Q: The target is a Sel1 repeat family protein from an unclassified Saccharibacter, possibly just one domain of it.

Target sequence: MENHFMKRSFLTLPLVIALTTSAAISQSLPPDDHQNVASLQSAADQGNSDAQLKLGIMYFNGQEVPQNEAKAAEWFQKSADQGDENAQKALKALFR

Starting nanobody, numbered sequentially: EVQLVESGGGLVQAGGSLRLSCVASGITGDLNASAWYRQPPGNERDWVATIMRIFELYADSVKGRFTVSRDNAKNTLYLQMNSLEPEDTATYYCWDHRNRIWGQGTLVTVSS

Predicted complex (target, then binder):
Amino acid sequence: MENHFMKRSFLTLPLVIALTTSAAISQSLPPDDHQNVASLQSAADQGNSDAQLKLGIMYFNGQEVPQNEAKAAEWFQKSADQGDENAQKALKALFR
Amino acid sequence: EVQLVESGGGLVQAGGSLRLSCVASGITGDLNASAWYRQPPGNERDWVATIMRIFELYADSVKGRFTVSRDNAKNTLYLQMNSLEPEDTATYYCWDHRNRIWGQGTLVTVSS
């Protein structure tokens, strides 16, 4: 007689929320939202410094992509080369 | 198991302030909840603020109004939100990059 109930691997309720796109209520429309990895990657490749910064932050935090500080530093460097102050701070944080 | 719990959300009038907390539980190591994100209704999750070692980084939309801080003794990440605007209405999440977990979220509603 075995339990049909296994509780050991209930995990990541927040992850399920991320997969469940609720029927959206269009309340506000931020003019420049680049958090989606695909759209951030495209804008960053085209030289948008804000997108480069945000993509670096995504790699640093491991959100949507595996954490990778080397990739983060690459994107921060490209953004910093364009004068982005957050990217300059981020590079200082990564280098000690 | 490790969990992040956000609190401090609620209904506030424009111009008001709220302080969000993100508390880590169930782990004894160096849990580093280090970032705040928010998801406005019907929109994608957007970066708000990050602590990188001793530096604080802020999205342009919140610079000068929000302050991120951490109390390592309490395993708590804070977000002080001042001069709130209706556009700040969202569910706020904290992120721990070491354990790769999100918090449950806390709703902030800013009414005009």
């Amino acid at each position: 007689m075995e339990n049909h109930f296994m509780k050991r691997s209930f995990l990541t309720l927040p992850l399920v929320i991320a997969l469940t796109t609720s029927a959206a209520i269009s309340q506000s429309l931020p003019p420049d939202d680049h958090q989606n990895v695909a759209s951030l990657q495209s804008a960053a490749d085209q030289g948008n410094s804000d997108a480069q910064l945000k993509l670096g932050i995504m790699y640093f935090n491991g959100q949507e992509v595996p954490q990778n500080e080397a990739k983060a530093a690459e994107w921060f460097q490209k953004s910093a080369d364009q004068g982005d102050e957050n990217a300059q701070k981020a590079l200082k944080a990564l280098f000690r | 198991e490790v969990q992040l719990v956000e609190s401090g959300g609620g209904l506030v009038q424009a111009g008001g302030s709220l302080r969000l907390s993100c508390v880590a539980s169930g782990i004894t190591g160096d849990l580093n909840a280090s970032a705040w994100y928010r998801q406005p209704p019907g929109n994608e999750r957007d970066w708000v603020a990050t602590i990188m070692r001793i530096f604080e980084l802020y999205a342009d939309s919140v610079k000068g109004r929000f302050t991120v801080s951490r109390d390592n003794a309490k395993n708590t990440l804070y977000l002080q939100m001042n001069s709130l605007e209706p556009e700040d209405t969202a569910t706020y999440y904290c992120w721990d990059h070491r354990n790769r977990i999100w918090g449950q979220g806390t709703l902030v509603t800013v009414s005009s």

Every structure and outcome here is a computer prediction, not a laboratory measurement.

The first round is F55Q/R100N. The binder's Phe55, in CDR2, rests on target Lys92 and Ala93, while its Arg100, in CDR3, hydrogen-bonds to the backbone of target Gly62. What is the consequence for binding?

A: Reduced binding is predicted, with no reliable pose. Losing the ring or arginine's reach could be responsible. The starting design remains the template for further mutations.

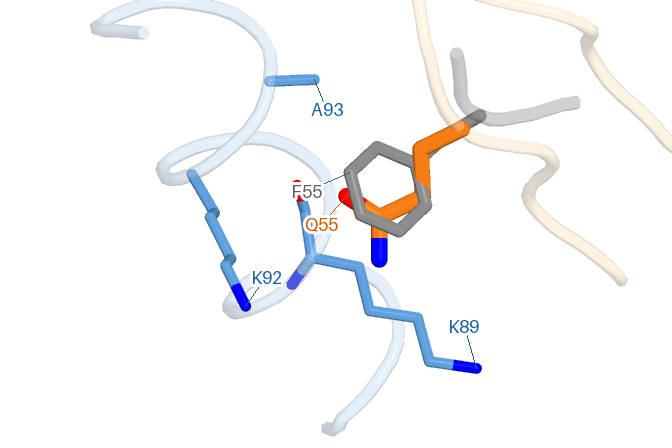
F55Q beside target Lys89, Lys92 and Ala93, with the old side chain gray, the new one orange and target residues blue. The close-ups each come from a single predicted structure, whose polar contacts are dashed; the text follows the consensus of the predictions, so the two can differ.

Q: In CDR2, Leu57 lies against target Asn86, Lys89 and Ala90, and the binder's Tyr58 makes a backbone hydrogen bond to that asparagine. Up, down or flat for L57Q/Y58Q?

A: Down, by prediction, and the placement is uncertain. Two polar amides may cover this helix less well.

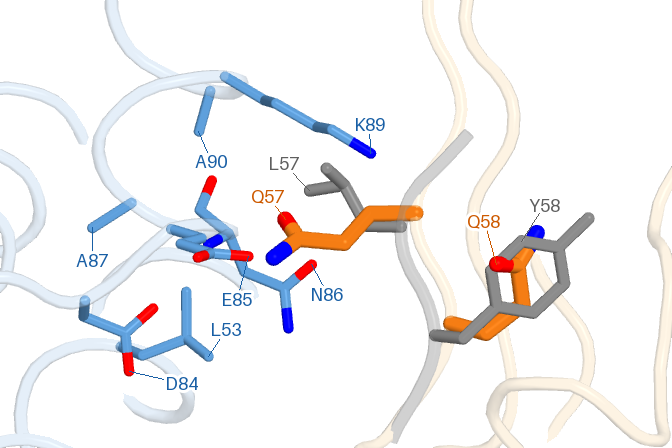
L57Q/Y58Q laid onto the template's pose near target Asn86, Lys89 and Ala90.

Q: True or false: L57K alone, replacing the same leucine, changes binding very little.

A: False; predicted binding deteriorates sharply, and no convincing pose emerges. Lysine probably sacrifices hydrophobic packing while bringing a positive charge near target Lys89.

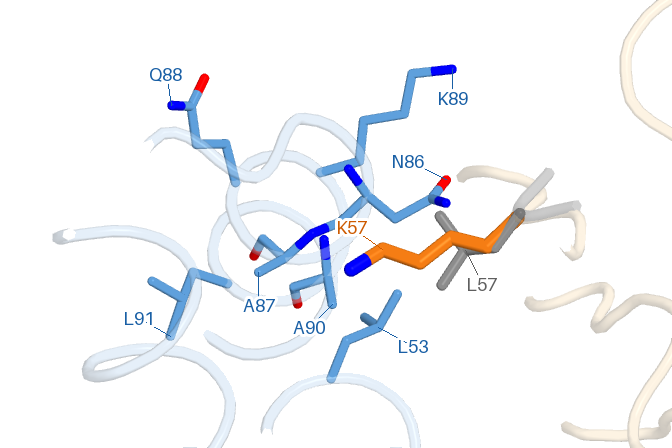
L57K laid onto the template's pose near target Asn86, Lys89 and Ala90.

Q: What does T50S/L57Y do? Besides that leucine, it replaces CDR2's Thr50, which grazes target Ile57, Phe60 and Asn61.

A: It is expected to impair binding severely, leaving no dependable pose. Tyrosine may be too bulky, though the serine could contribute.

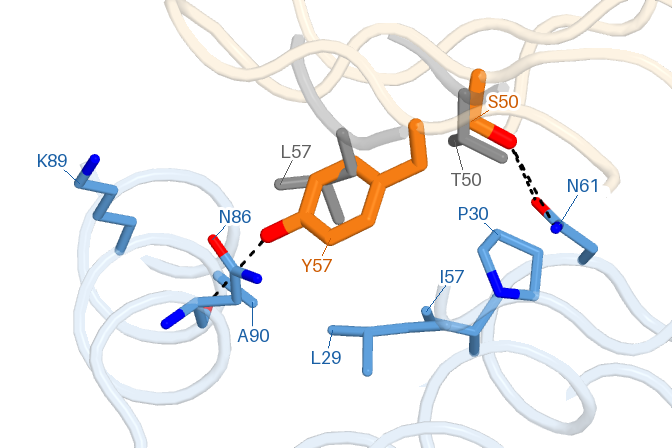
T50S/L57Y with target Ile57, Asn61, Asn86, Lys89 and Ala90.

Q: CDR2's Arg53 only brushes target Ala93. Summarise the effect of R53Y.

A: Greatly enhanced binding is predicted, and this becomes the template. Tyr53 packs against target Ala93 and Arg96 and hydrogen-bonds to the latter. A neutral ring plausibly suits that arginine better than another positive charge.

The pose also shifts: binder Ala33 and Trp47 reach target Phe60 and Leu53, respectively, while binder Arg100 loses its hydrogen bond.

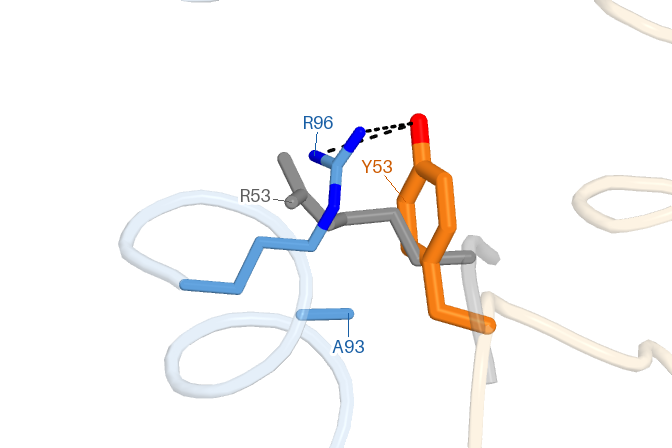
R53Y beside target Ala93 and Arg96.

Q: CDR1's Thr28 has no lasting target contact, while CDR3's His97 now touches target Phe60 and hydrogen-bonds to its backbone and to target Asn61. Which way does T28N/H97T move binding?

A: Up, in the prediction, and both mutations join the template. Binder Asn28 also makes no lasting contact. Thr97 packs on and hydrogen-bonds to target Asn61, and binder Tyr53 reaches target Phe60. The compact threonine may fit better, though neither mutation is tested alone.

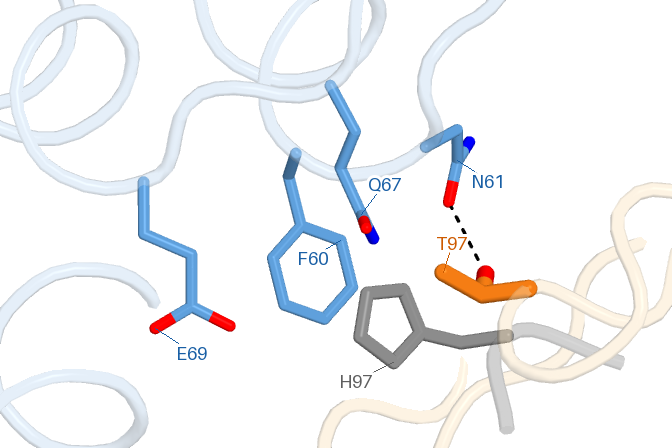
H97T near target Phe60, Asn61, Gln67 and Glu69.

Q: CDR3's Trp95 and Thr97 both pack on and hydrogen-bond to target Asn61, and the tryptophan also touches target Gln63. True or false: W95Y/T97F makes little difference.

A: False; modelled binding falls steeply, without a trustworthy pose. Phenylalanine lacks threonine's hydroxyl, and tyrosine may not reproduce tryptophan's fit.

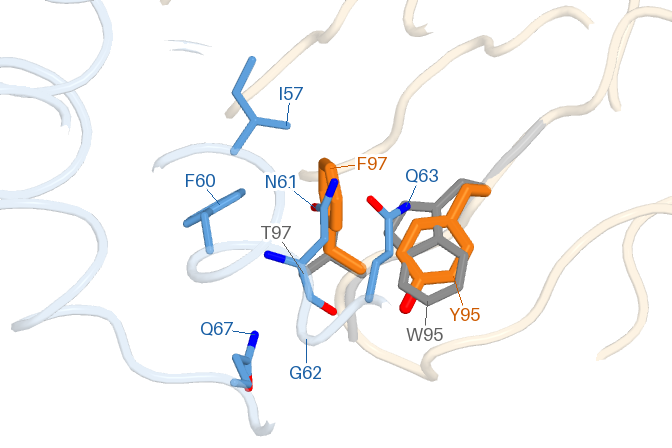
W95Y/T97F laid onto the template's pose around target Phe60, Asn61 and Gln63.

Q: Ile54, in CDR2, makes no consistent contact with the target. Explain what I54D does.

A: It leaves predicted binding essentially unchanged and is not adopted. The aspartate finds no steady partner either, which probably explains the tolerance.

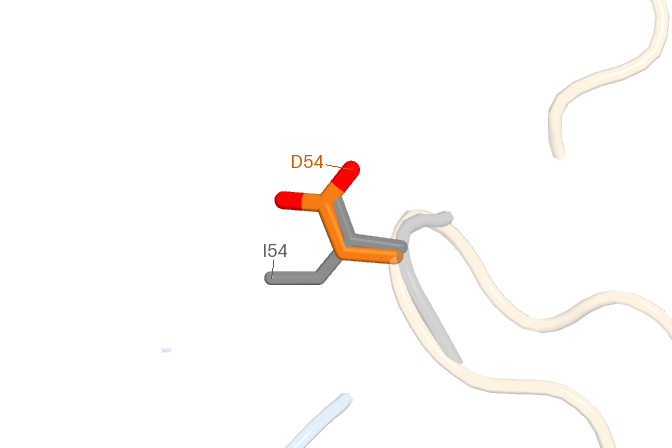
I54D with the template laid onto the new pose, and no target residue close enough to draw.

Q: CDR2's Met52 nestles among target Phe60, Ala90, Ala93 and Leu94, while its neighbour Tyr53 touches target Phe60, Ala93 and Arg96. What follows from M52R/Y53I?

A: Much weaker binding is computed. In a shifted pose, binder Arg52 packs on target Phe60, hydrogen-bonds to its backbone and forms a salt bridge with target Glu69, but binder Ile53 loses steady contact. The polar gains apparently cannot replace the lost packing.

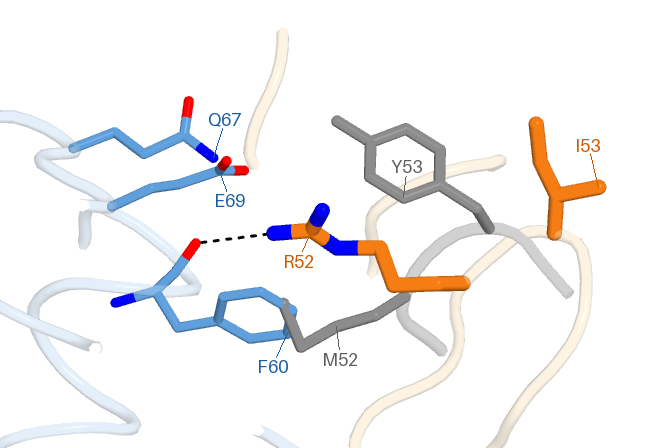
M52R/Y53I near target Phe60, Gln67 and Glu69, with the template laid onto the new pose.

Q: Binder Tyr58 bonds through the backbone to target Asn86, binder Thr97 engages target Asn61, and binder Arg100 skims target Asn61, Gly62 and Gln67. Up, down or flat for Y58W/T97I/R100N?

A: Far down, by prediction, with no credible pose. Losing the threonine hydroxyl is one possible cause among three changes.

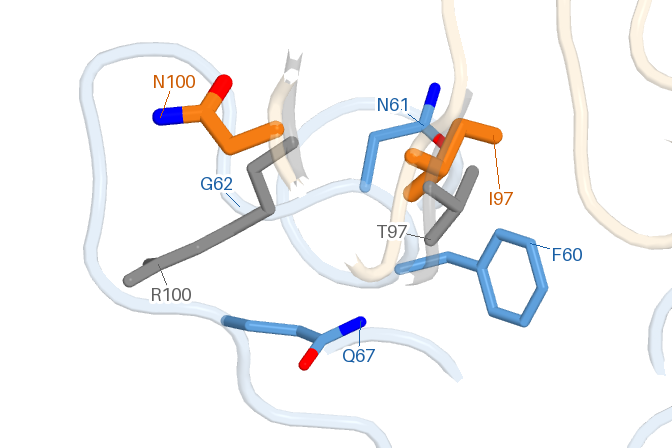
T97I/R100N laid onto the template's pose near target Phe60, Asn61, Gly62 and Gln67.

Q: CDR1's Ala33 touches target Phe60, binder Ile54 has no regular partner, and binder Phe55 lies on target Lys89, Lys92 and Ala93. True or false: A33N/I54D/F55Q hardly alters binding.

A: False; predicted binding improves, and all three enter the template. Binder Asn33 and Gln55 keep their predecessors' contacts, and Asp54 just reaches target Ala93 and Arg96. Binder Tyr53 gains a hydrogen bond to target Glu69, and framework Arg45 meets target Pro31.

More polar side chains may suit this charged surface. No single mutation can be credited, especially as F55Q earlier appeared in a poorer variant.

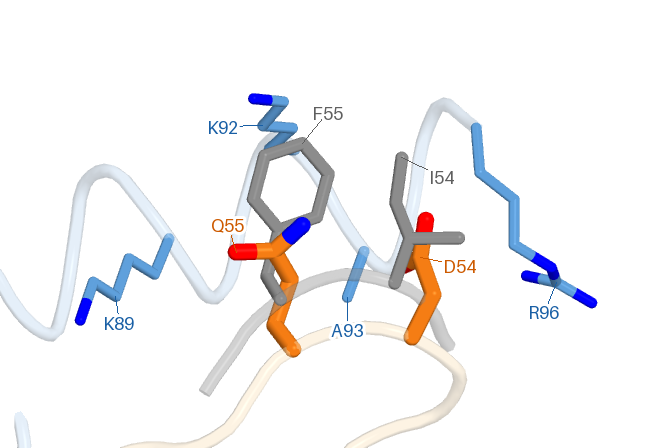
I54D/F55Q beside target Lys89, Lys92, Ala93 and Arg96.

Q: Binder Leu57 now contacts target Asn86 and Lys89, and binder Arg100 leans on target Gln67. What does L57G/R100M do?

A: It badly impairs modelled binding, and the pose is unresolved. Glycine removes the leucine's packing surface, a likely cost, although methionine may share the blame.

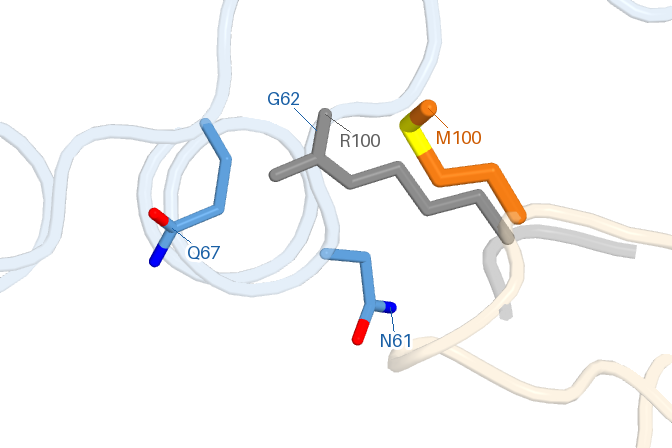
R100M laid onto the template's pose near target Asn61, Gly62 and Gln67.

Q: Y53D/L57K replaces that leucine and the tyrosine contacting target Phe60, Glu69, Ala93 and Arg96. Summarise the consequence.

A: Strongly reduced binding is predicted, with no reliable placement. L57K already fared poorly alone, so aspartate's share is unclear.

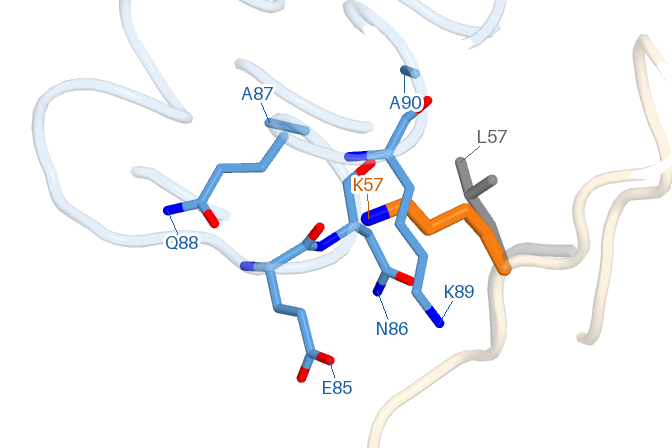
L57K laid onto the template's pose near target Asn86, Lys89 and Ala90.

Q: T97S trims a methyl from the CDR3 threonine that packs on and hydrogen-bonds to target Asn61. Up, down or flat?

A: Down, and the predicted drop is large. Ser97 keeps both interactions, but binder Trp95 loses its hydrogen bond to target Asn61. The methyl may help organise this site, though the contacts hardly explain so large an effect.

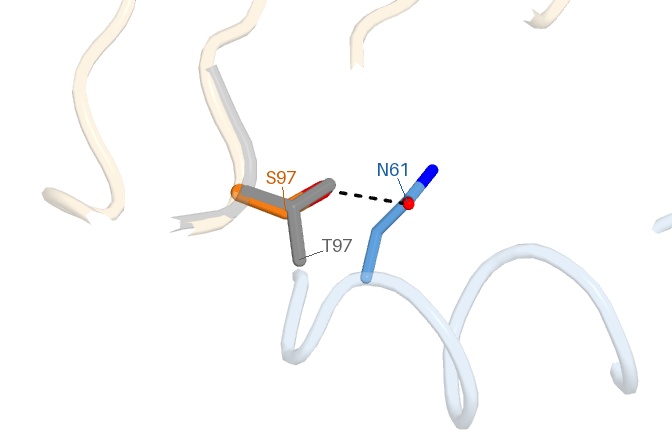
T97S beside target Asn61, with the template laid onto the new pose.

Q: CDR1's Asn33 rests on target Phe60. True or false: N33L changes binding very little.

A: True, as predicted, and the template stays. Leucine touches the same ring, suggesting that polarity matters little here. Binder Tyr53 leaves target Phe60 and swaps its hydrogen bond from target Glu69 to Arg96, without evident net cost.

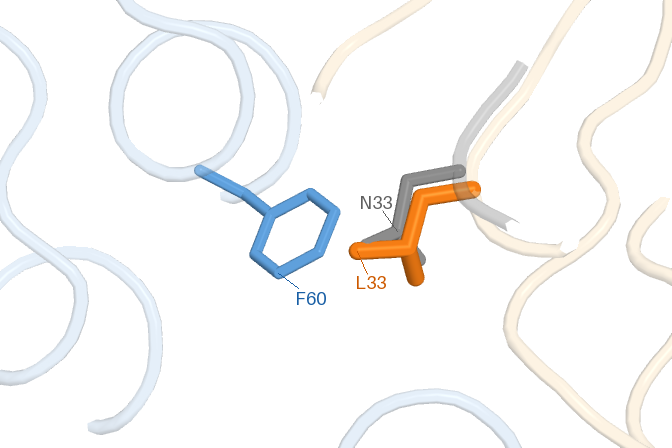
N33L against target Phe60.

Q: Explain the effect of N33Y/Y53F/W95F. The original residues touch, respectively, target Phe60; Phe60, Glu69, Ala93 and Arg96; and Asn61 and Gln63.

A: It greatly impairs predicted binding. Binder Tyr33 still meets target Phe60, but Phe53 keeps only target Arg96, and Phe95 only target Asn61. Neither phenylalanine side chain can hydrogen-bond as its predecessor did, which probably hurts. Binder Asp60 also approaches the like-charged target Asp50.

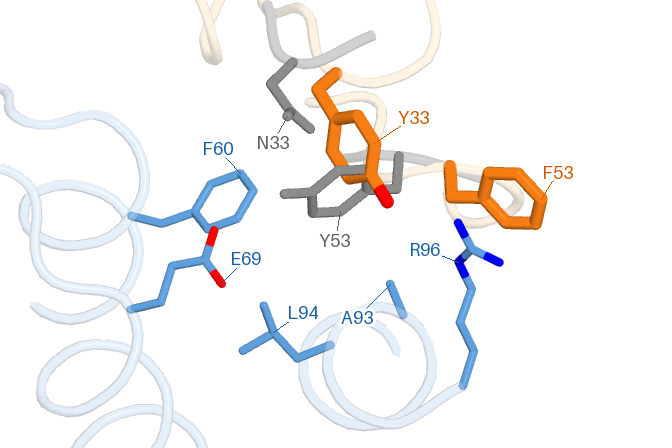
N33Y/Y53F near target Phe60, Glu69, Ala93, Leu94 and Arg96.

Q: What is the consequence of N33L/Y53L/R100A? Binder Asn33 sits on target Phe60, binder Tyr53 spans target Phe60, Glu69, Ala93 and Arg96, and binder Arg100 meets target Gln67.

A: Greatly reduced binding is expected. Binder Leu33 and Ala100 lack steady contacts, Leu53 retains only target Ala93, and Trp95 loses its bond to target Asn61. Since N33L alone is tolerated, the other two mutations are likelier causes.

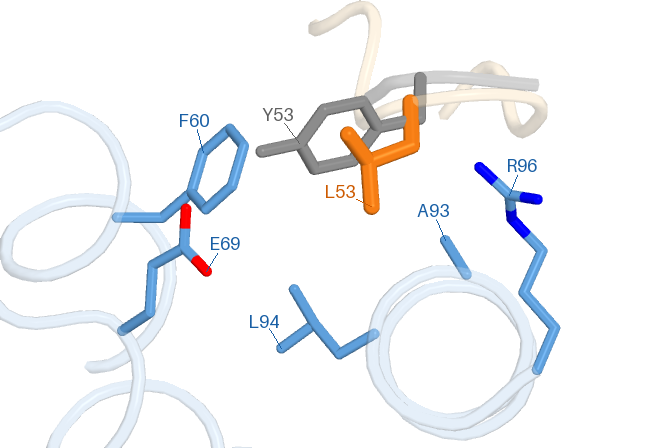
Y53L near target Phe60, Glu69, Ala93, Leu94 and Arg96.

Q: Which design is best overall?

A: The one carrying T28N/A33N/R53Y/I54D/F55Q/H97T. It is predicted to bind far better than the start, with a confidently modelled interface.

Its sequence: EVQLVESGGGLVQAGGSLRLSCVASGINGDLNNSAWYRQPPGNERDWVATIMYDQELYADSVKGRFTVSRDNAKNTLYLQMNSLEPEDTATYYCWDTRNRIWGQGTLVTVSS

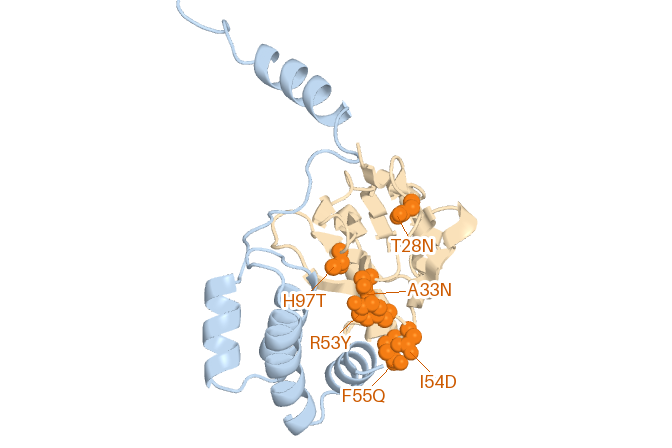
The whole final complex, with the target pale blue, the binder pale orange and side chains that differ from the start as orange spheres.

Q: What does this target want from a binder?

A: The predictions favor packing from CDR2: hydrophobic Met52 against target Phe60, Phe76, Ala90 and Ala93; Tyr53, with both ring and hydroxyl, between target Phe60, Glu69 and Arg96; and Leu57 on target Asn86 and Lys89. In CDR3, they favor Trp95 and Thr97, both packing on and hydrogen-bonding to target Asn61. Framework residues add contacts with target Pro31, Leu53, Ile57 and Gln63.

Binder position 33 accepts asparagine or leucine, 54 isoleucine or aspartate, and 55 can be polar. The clearest things to avoid are lysine at 57 and serine at 97. Every other replacement of Met52, Tyr53, Leu57, Tyr58, Trp95, Thr97 or Arg100 also lowers predicted binding, but each comes with additional mutations, so those warnings are less certain.